Student: A proline sits midway along a loop of the target, 7,8-dihydroneopterin aldolase from Gemella, facing the sheet of a 65-residue minibinder.

The target sequence is: METKLFIDGLEVFSNHGLFAEEKKLGQKFIFDIECLVDYSRAIVSDEMVDSVSYADIADVIYKTSIENTFNLLERLAGEVVKNIFNTFPEVKEIKLAINKPAAPIKYHFKECGVKLLITRKEYESL

The starting binder is: MPEIAKEAIEVGKEIIRKLKGETDDFYIKVTAWPPENRYVVIVRYDGVAVNVWNKDGKLYALVVQ

Structure prediction before any mutation:
């Protein structure tokens, strides 16, 4: 059995970007995260200690985004990965997307951003 | 839609018209952060985009070509 936790569409207002206007004025970023966590015991026990709180995962993403100003979404994604793995030893793999709906590019788009998939083992080998 | 966001859209259109000539043919995207009454409006036409922010009652624009 494979068990995962997820948050789709977590909105955080932050100041990441290459342009000075982005750093001064900020914009909304949208996070989708999926964490591989073995909560098979929690399916029966109904105990929070047998799982990980998605609210606590959201708090880590929120703090990571508001406490930093990065040039690249790739760098933000790397910091989120680091903070999730370091905070929640139960997390074995992270699938993360960061969407930048107001990205200052000259083309019309629905969504743009970065996506990654990384295991804890891969992260520890960096 | 709040009046400041509507004003931001019109500012973006005006900037594009100065660059590209008269048009009403725009792509418009509005992103909102209601807790702080903040908007980032994007107005696009013919390979030009204008991002318009409001902050503390003022409007700021960035032209991307």
């Amino acid at each position: 059995m494979e068990t995962k936790l997820f948050i789709d569409g977590l909105e955080v207002f932050s100041n990441h970007g290459l342009f000075a206007e982005e750093k001064k004025l900020g914009q909304k970023f949208i996070f989708d995260i999926e964490c591989l966590v073995d909560y098979s015991r929690a399916i029966v026990s109904d105990e929070m200690v047998d799982s990980v709180s998605y609210a606590d995962i959201a708090d880590v993403i929120y703090k990571t985004s508001i406490e930093n100003t990065f040039n690249l979404l790739e760098r933000l994604a790397g910091e989120v990965v680091k903070n999730i793995f370091n905070t929640f030893p139960e997390v074995k793999e992270i699938k993360l997307a960061i969407n930048k709906p107001a990205a200052p590019i000259k083309y019309h788009f629905k969504e743009c951003g970065v996506k990654l998939l990384i295991t804890r083992k891969e992260y520890e080998s960096l | 839609m709040p009046e400041i966001a509507k004003e931001a859209i019109e500012v973006g259109k005006e900037i594009i018209r100065k660059l590209k000539g008269e048009t009403d043919d725009f792509y418009i995207k509005v992103t909102a952060w209601p807790p702080e009454n903040r908007y980032v409006v994007i107005v696009r036409y013919d390979g030009v985009a204008v991002n318009v922010w409001n902050k503390d009652g003022k409007l700021y624009a960035l032209v991307v070509q």

Tutor: That is target P104, and the site also takes in nearby strands and a helix. All the structures and outcomes we discuss are computed predictions, untested by experiment.

Student: What does V40I do on the binder's second strand?

Tutor: It ranks about the same, so the starting design remains the current lead. Valine and isoleucine both rest against target Q27 and A102, and the extra carbon finds no new partner.

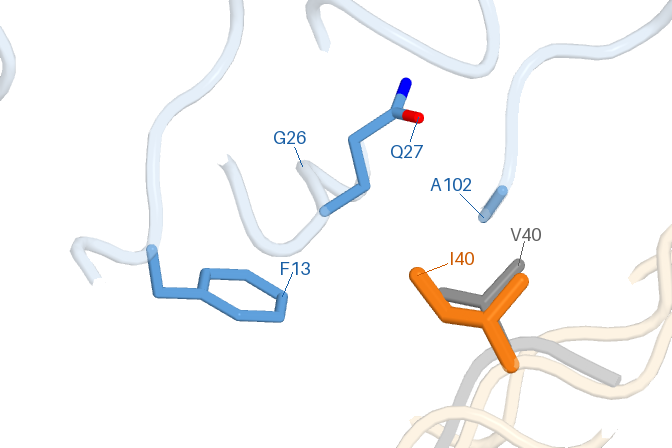
V40I near target Q27 and A102, with the old side chain gray, the new one orange and target residues blue. These views use one predicted model apiece and draw its polar contacts as dashes; some don't hold up in repeat predictions, and the text doesn't count them.

Student: And V64I, on the fourth strand?

Tutor: The modelled interaction hardly changes, and valine stays. Either branched side chain covers target P104, I105 and K106.

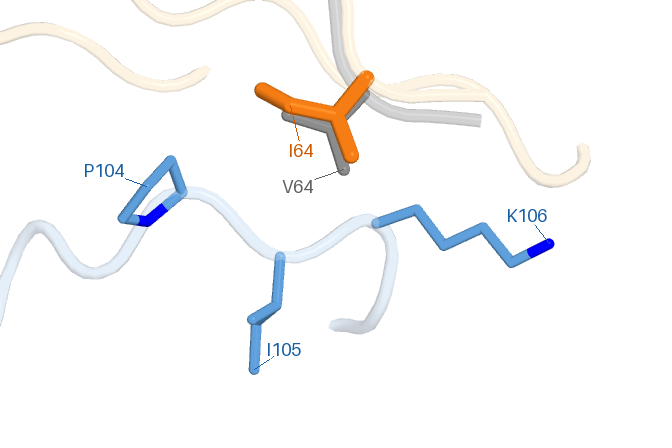
V64I beside target P104, I105 and K106.

Student: What about W33V+G47Y?

Tutor: That variant ranks worse. On the first strand, valine gives up tryptophan's packing against target E11 and F13 and touches Q27 instead. The new loop tyrosine reaches target Y107, but binder K29 loses hydrogen bonds to the target backbone. Removing the broad tryptophan ring may be the cost, though neither mutation is tried alone.

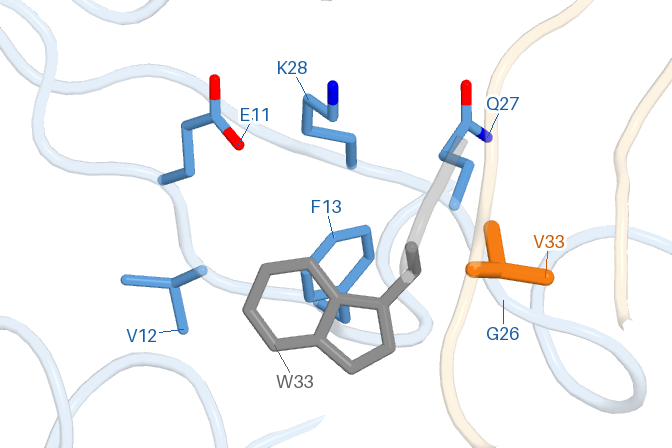
W33V with target E11, F13 and Q27.

Student: How does W33M+N51G fare?

Tutor: The modelled interaction gets weaker. Methionine lies against target F13, G26 and Q27 but misses E11. On the third strand, glycine loses asparagine's hydrogen bond to the backbone of target A102 and its contact with P104. Either mutation could be responsible.

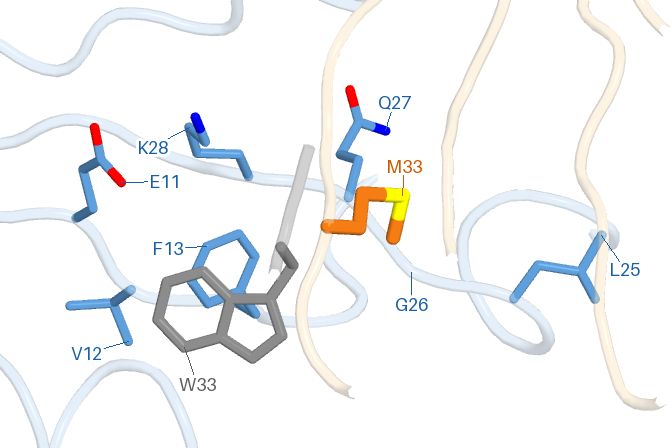
W33M among target E11, F13, G26 and Q27.

Student: What happens with Q65N, at the binder's end?

Tutor: The ranking holds about level. Both amides only graze target K106, so shortening the side chain has little to disturb.

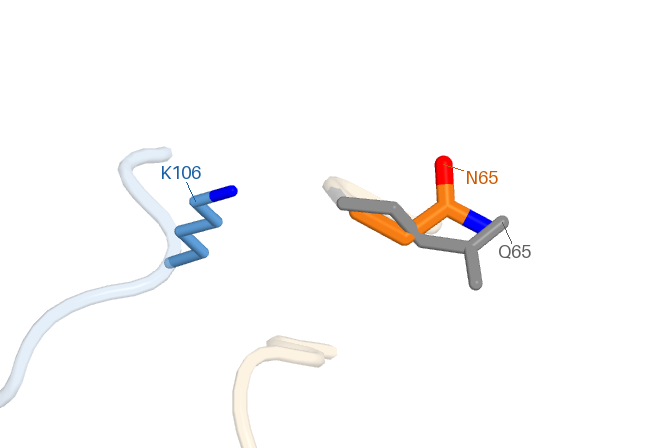
Q65N near target K106.

Student: And R38W, on the second strand?

Tutor: It ranks far worse. Tryptophan still meets target F13, but arginine's hydrogen bond to the L25 backbone disappears, and binder W33 loses target E11. This suggests that a bulky ring cannot stand in for a long, flexible hydrogen-bond donor here.

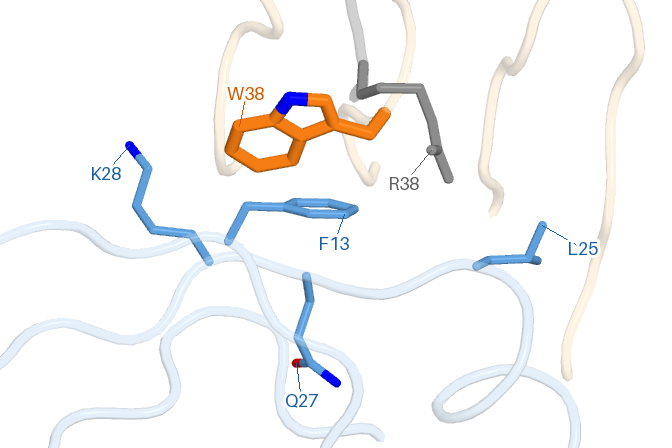
R38W beside target F13 and L25.

Student: What does V40R do?

Tutor: It weakens the modelled interaction. Arginine forms hydrogen bonds to target Q27 and the A102 backbone, but binder N51 loses its own bond to that backbone, and binder L62 leaves target P104. The new bonds seem to come at the neighbours' expense.

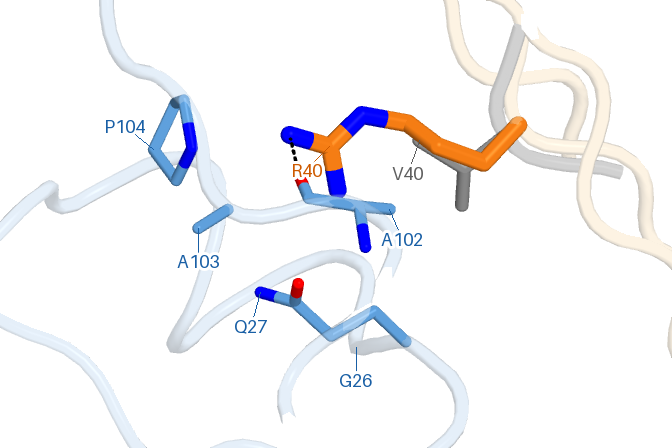
V40R with target Q27, A102 and P104.

Student: How about K55F, on the third strand?

Tutor: There is no real change in rank. Phenylalanine keeps the contact with target L25 while dropping lysine's hydrogen bond to the K24 backbone, so that bond looks dispensable.

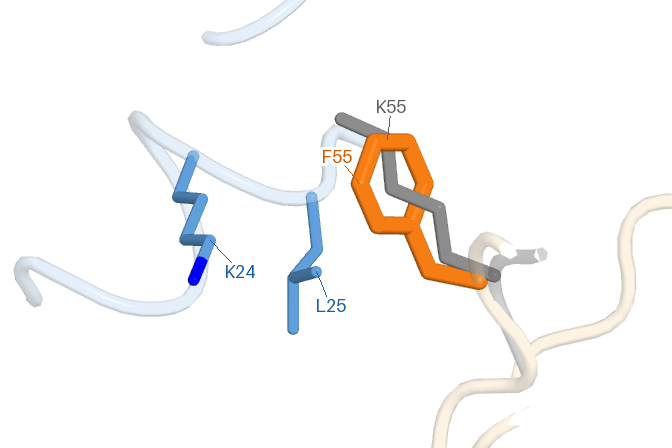
K55F next to target K24 and L25.

Student: And T31M+N51E?

Tutor: This variant roughly ties with the current lead. Methionine rests on target P101 as threonine does. Glutamate keeps target P104 but, lacking asparagine's donor group, loses the bond to the A102 backbone. The pair is tolerated, though one mutation might offset the other.

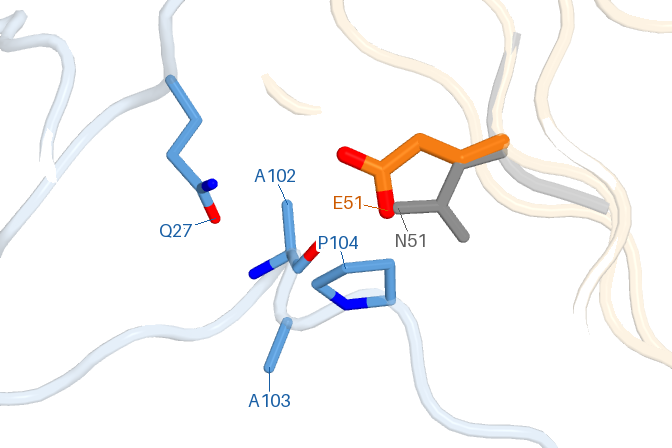
N51E near target A102 and P104.

Student: What comes of T31Y+V64E?

Tutor: A much weaker modelled interaction. Tyrosine touches target A102 as well as P101, while binder K29 loses its bond to the P101 backbone. Glutamate keeps target P104 but trades I105 and K106 for F19. Crowding by the ring or a charge against nonpolar surface could each explain it.

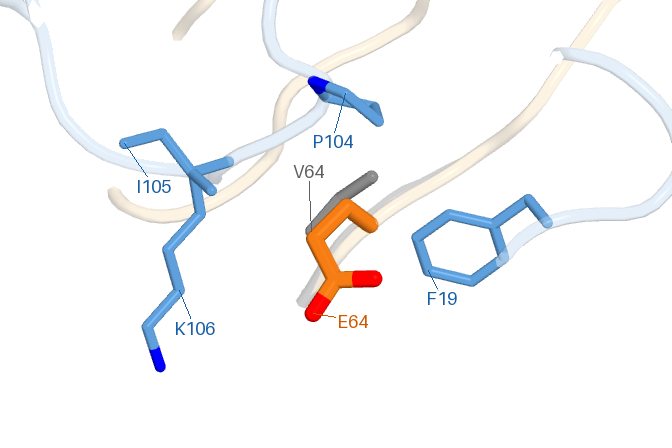
V64E among target F19, P104, I105 and K106.

Student: What about G47S+V48Y, where a loop enters the third strand?

Tutor: It ranks much the same, so the starting design is still the current lead. Both positions only brush target K106, before and after, and the added bulk gains no firm contact.

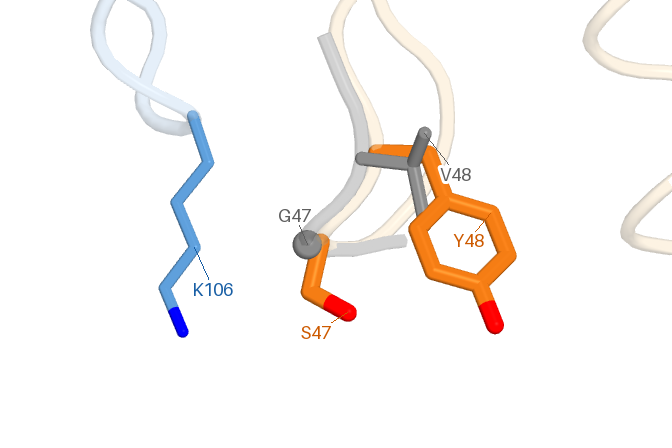
G47S+V48Y near target K106.

Student: And R38P+R44E, both on the second strand?

Tutor: The variant ranks far worse. Proline keeps target F13 but loses the bond to the L25 backbone, and it generally fits strands poorly. Glutamate touches target Y107 and bonds to H108, but forfeits arginine's bonds to the I105 and Y107 backbone. Backbone carbonyls need donors, which neither replacement offers, although the blame cannot be divided.

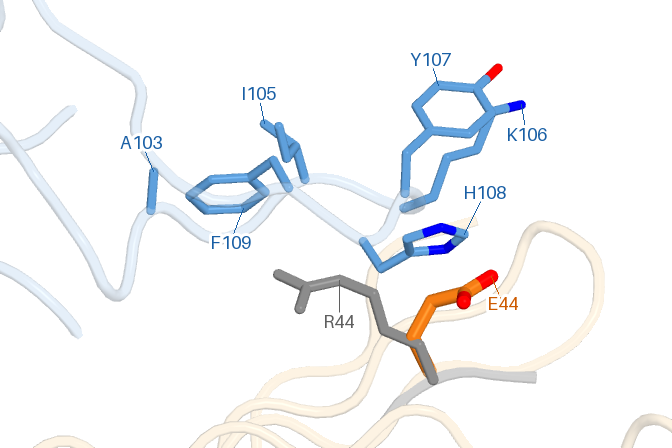
R44E with target I105, Y107, H108 and F109.

Student: What does T31V do on the first strand?

Tutor: The modelled interaction gets stronger, and this becomes the current lead. Valine replaces threonine's hydroxyl with a methyl and extends the packing from target P101 to K28 and A102. Binder W33 also gains target K28. A compact nonpolar side chain probably suits this patch of proline, alanine and lysine's hydrocarbon stem.

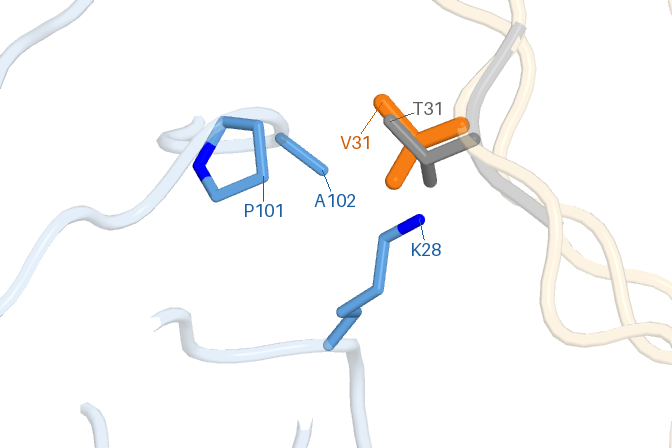
T31V among target K28, P101 and A102.

Student: With that carried forward, how does V40I+W53Y do?

Tutor: It ranks better, and both mutations are kept. Binder V40 now touches only target A102, and isoleucine restores contact with Q27. On the third strand, tyrosine keeps target L25 but gives up tryptophan's contact with E21 and its bond to the G26 backbone. The contacts don't fully explain the gain, and V40I alone is neutral in the starting design, so the credit stays with the pair.

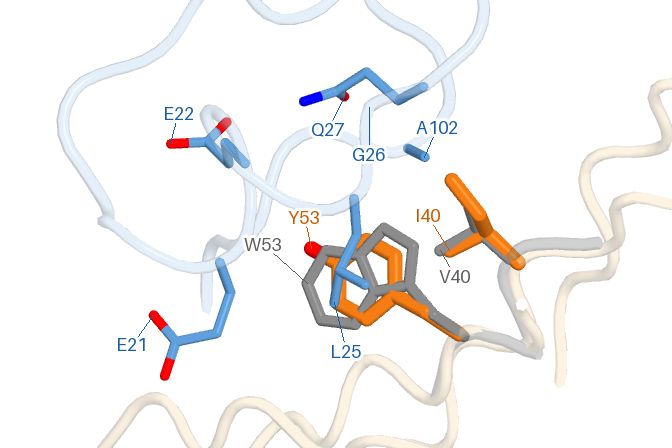
V40I+W53Y with target E21, L25, G26, Q27 and A102.

Student: What about V31T+A32S?

Tutor: The modelled interaction becomes far weaker. Threonine retreats to target P101, losing K28 and A102, while serine preserves alanine's backbone hydrogen bond to target K28. That fits the earlier preference for valine, though serine may add to the damage.

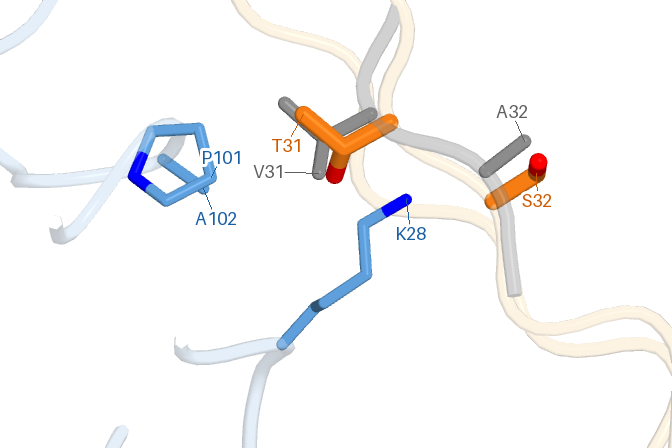
V31T+A32S beside target K28, P101 and A102.

Student: And K18E+K29R?

Tutor: This ranks better and becomes the current lead. On the first strand, arginine keeps lysine's bonds to the backbone of target P101 and K110, adds one to the F109 backbone, and shifts its packing from P101 to F109. Binder R44 also gains a bond to the backbone of target A103. Position 18, on the binder's helix, has no lasting target contact either way. Arginine's broad donor group is the likelier cause, but it isn't tried separately.

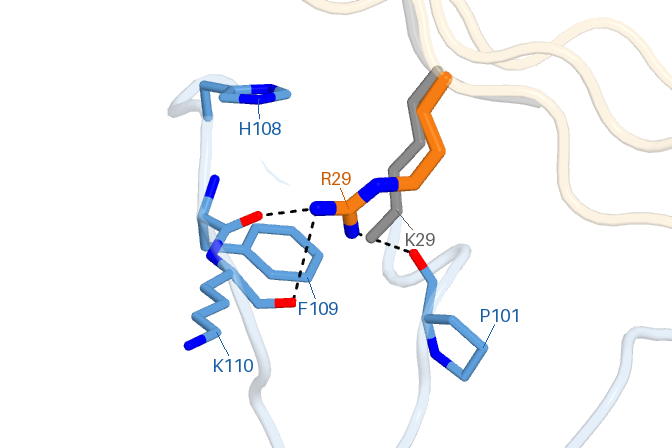
K29R with target P101, F109 and K110.

Student: How does A49D fare on the third strand?

Tutor: It ranks worse, so alanine stays. Aspartate touches target P104 and I105 in addition to K106, but binder R44 loses a bond to target H108, and binder V64 loses target I105. Pressing a carboxylate against nonpolar residues may cost more than the nearby lysine repays.

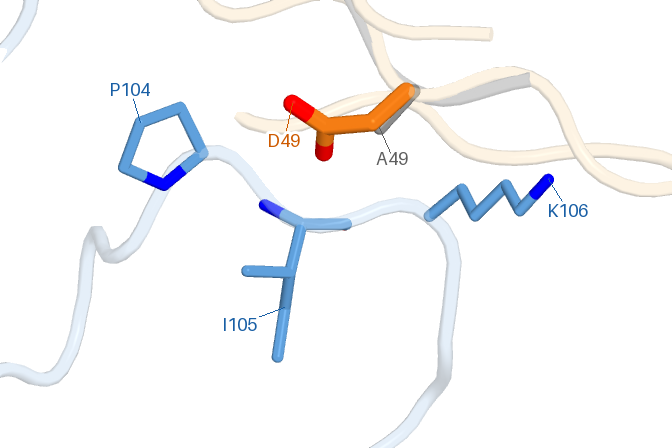
A49D beside target P104, I105 and K106.

Student: And L62E, on the fourth strand?

Tutor: It ranks far worse. Leucine lies against target F19, E21 and P104, whereas the variant cannot be placed reliably, so its contacts are unknown. Plausibly, a negative charge fits badly between nonpolar rings and another glutamate.

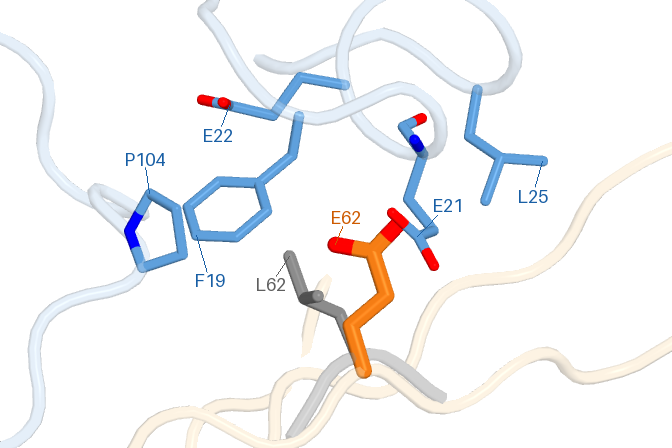
L62E laid onto the earlier design's pose, near target F19, E21 and P104.

Student: Which design comes out best overall?

Tutor: The one carrying K18E+K29R+T31V+V40I+W53Y. It ranks far better than the start, and its interface is predicted with confidence.

Its sequence is: MPEIAKEAIEVGKEIIRELKGETDDFYIRVVAWPPENRYIVIVRYDGVAVNVYNKDGKLYALVVQ

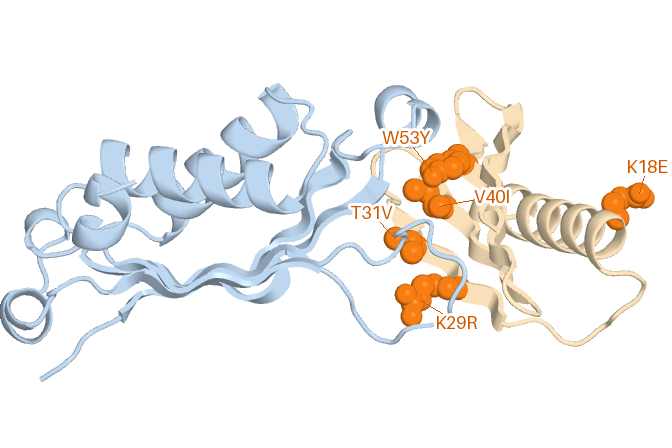
The final complex, with the target pale blue, the binder pale orange and side chains that differ from the start as orange spheres.

Student: So what does this target want from a binder?

Tutor: The predictions favor a sheet that offers hydrogen-bond donors to the target's exposed backbone. Binder R29 and R44 serve the loop from target P101 to K110, and binder R38 reaches the backbone of target L25.

They also favor close nonpolar packing: binder V31 on target K28, P101 and A102, binder I40 on target Q27 and A102, and binder L62 and V64 around target P104. Aromatic rings complete the face, with binder W33 over target E11 and F13, and binder Y53, introduced alongside I40, on target L25.

The variants that rank worse suggest avoiding acidic residues at binder positions 49 and 62, tryptophan at 38 and arginine at 40. Paired mutations give less certain warnings against glutamate at 44 or 64, proline at 38 and smaller side chains at 33. An added contact is unlikely to help the modelled interaction if it displaces those its neighbours already make.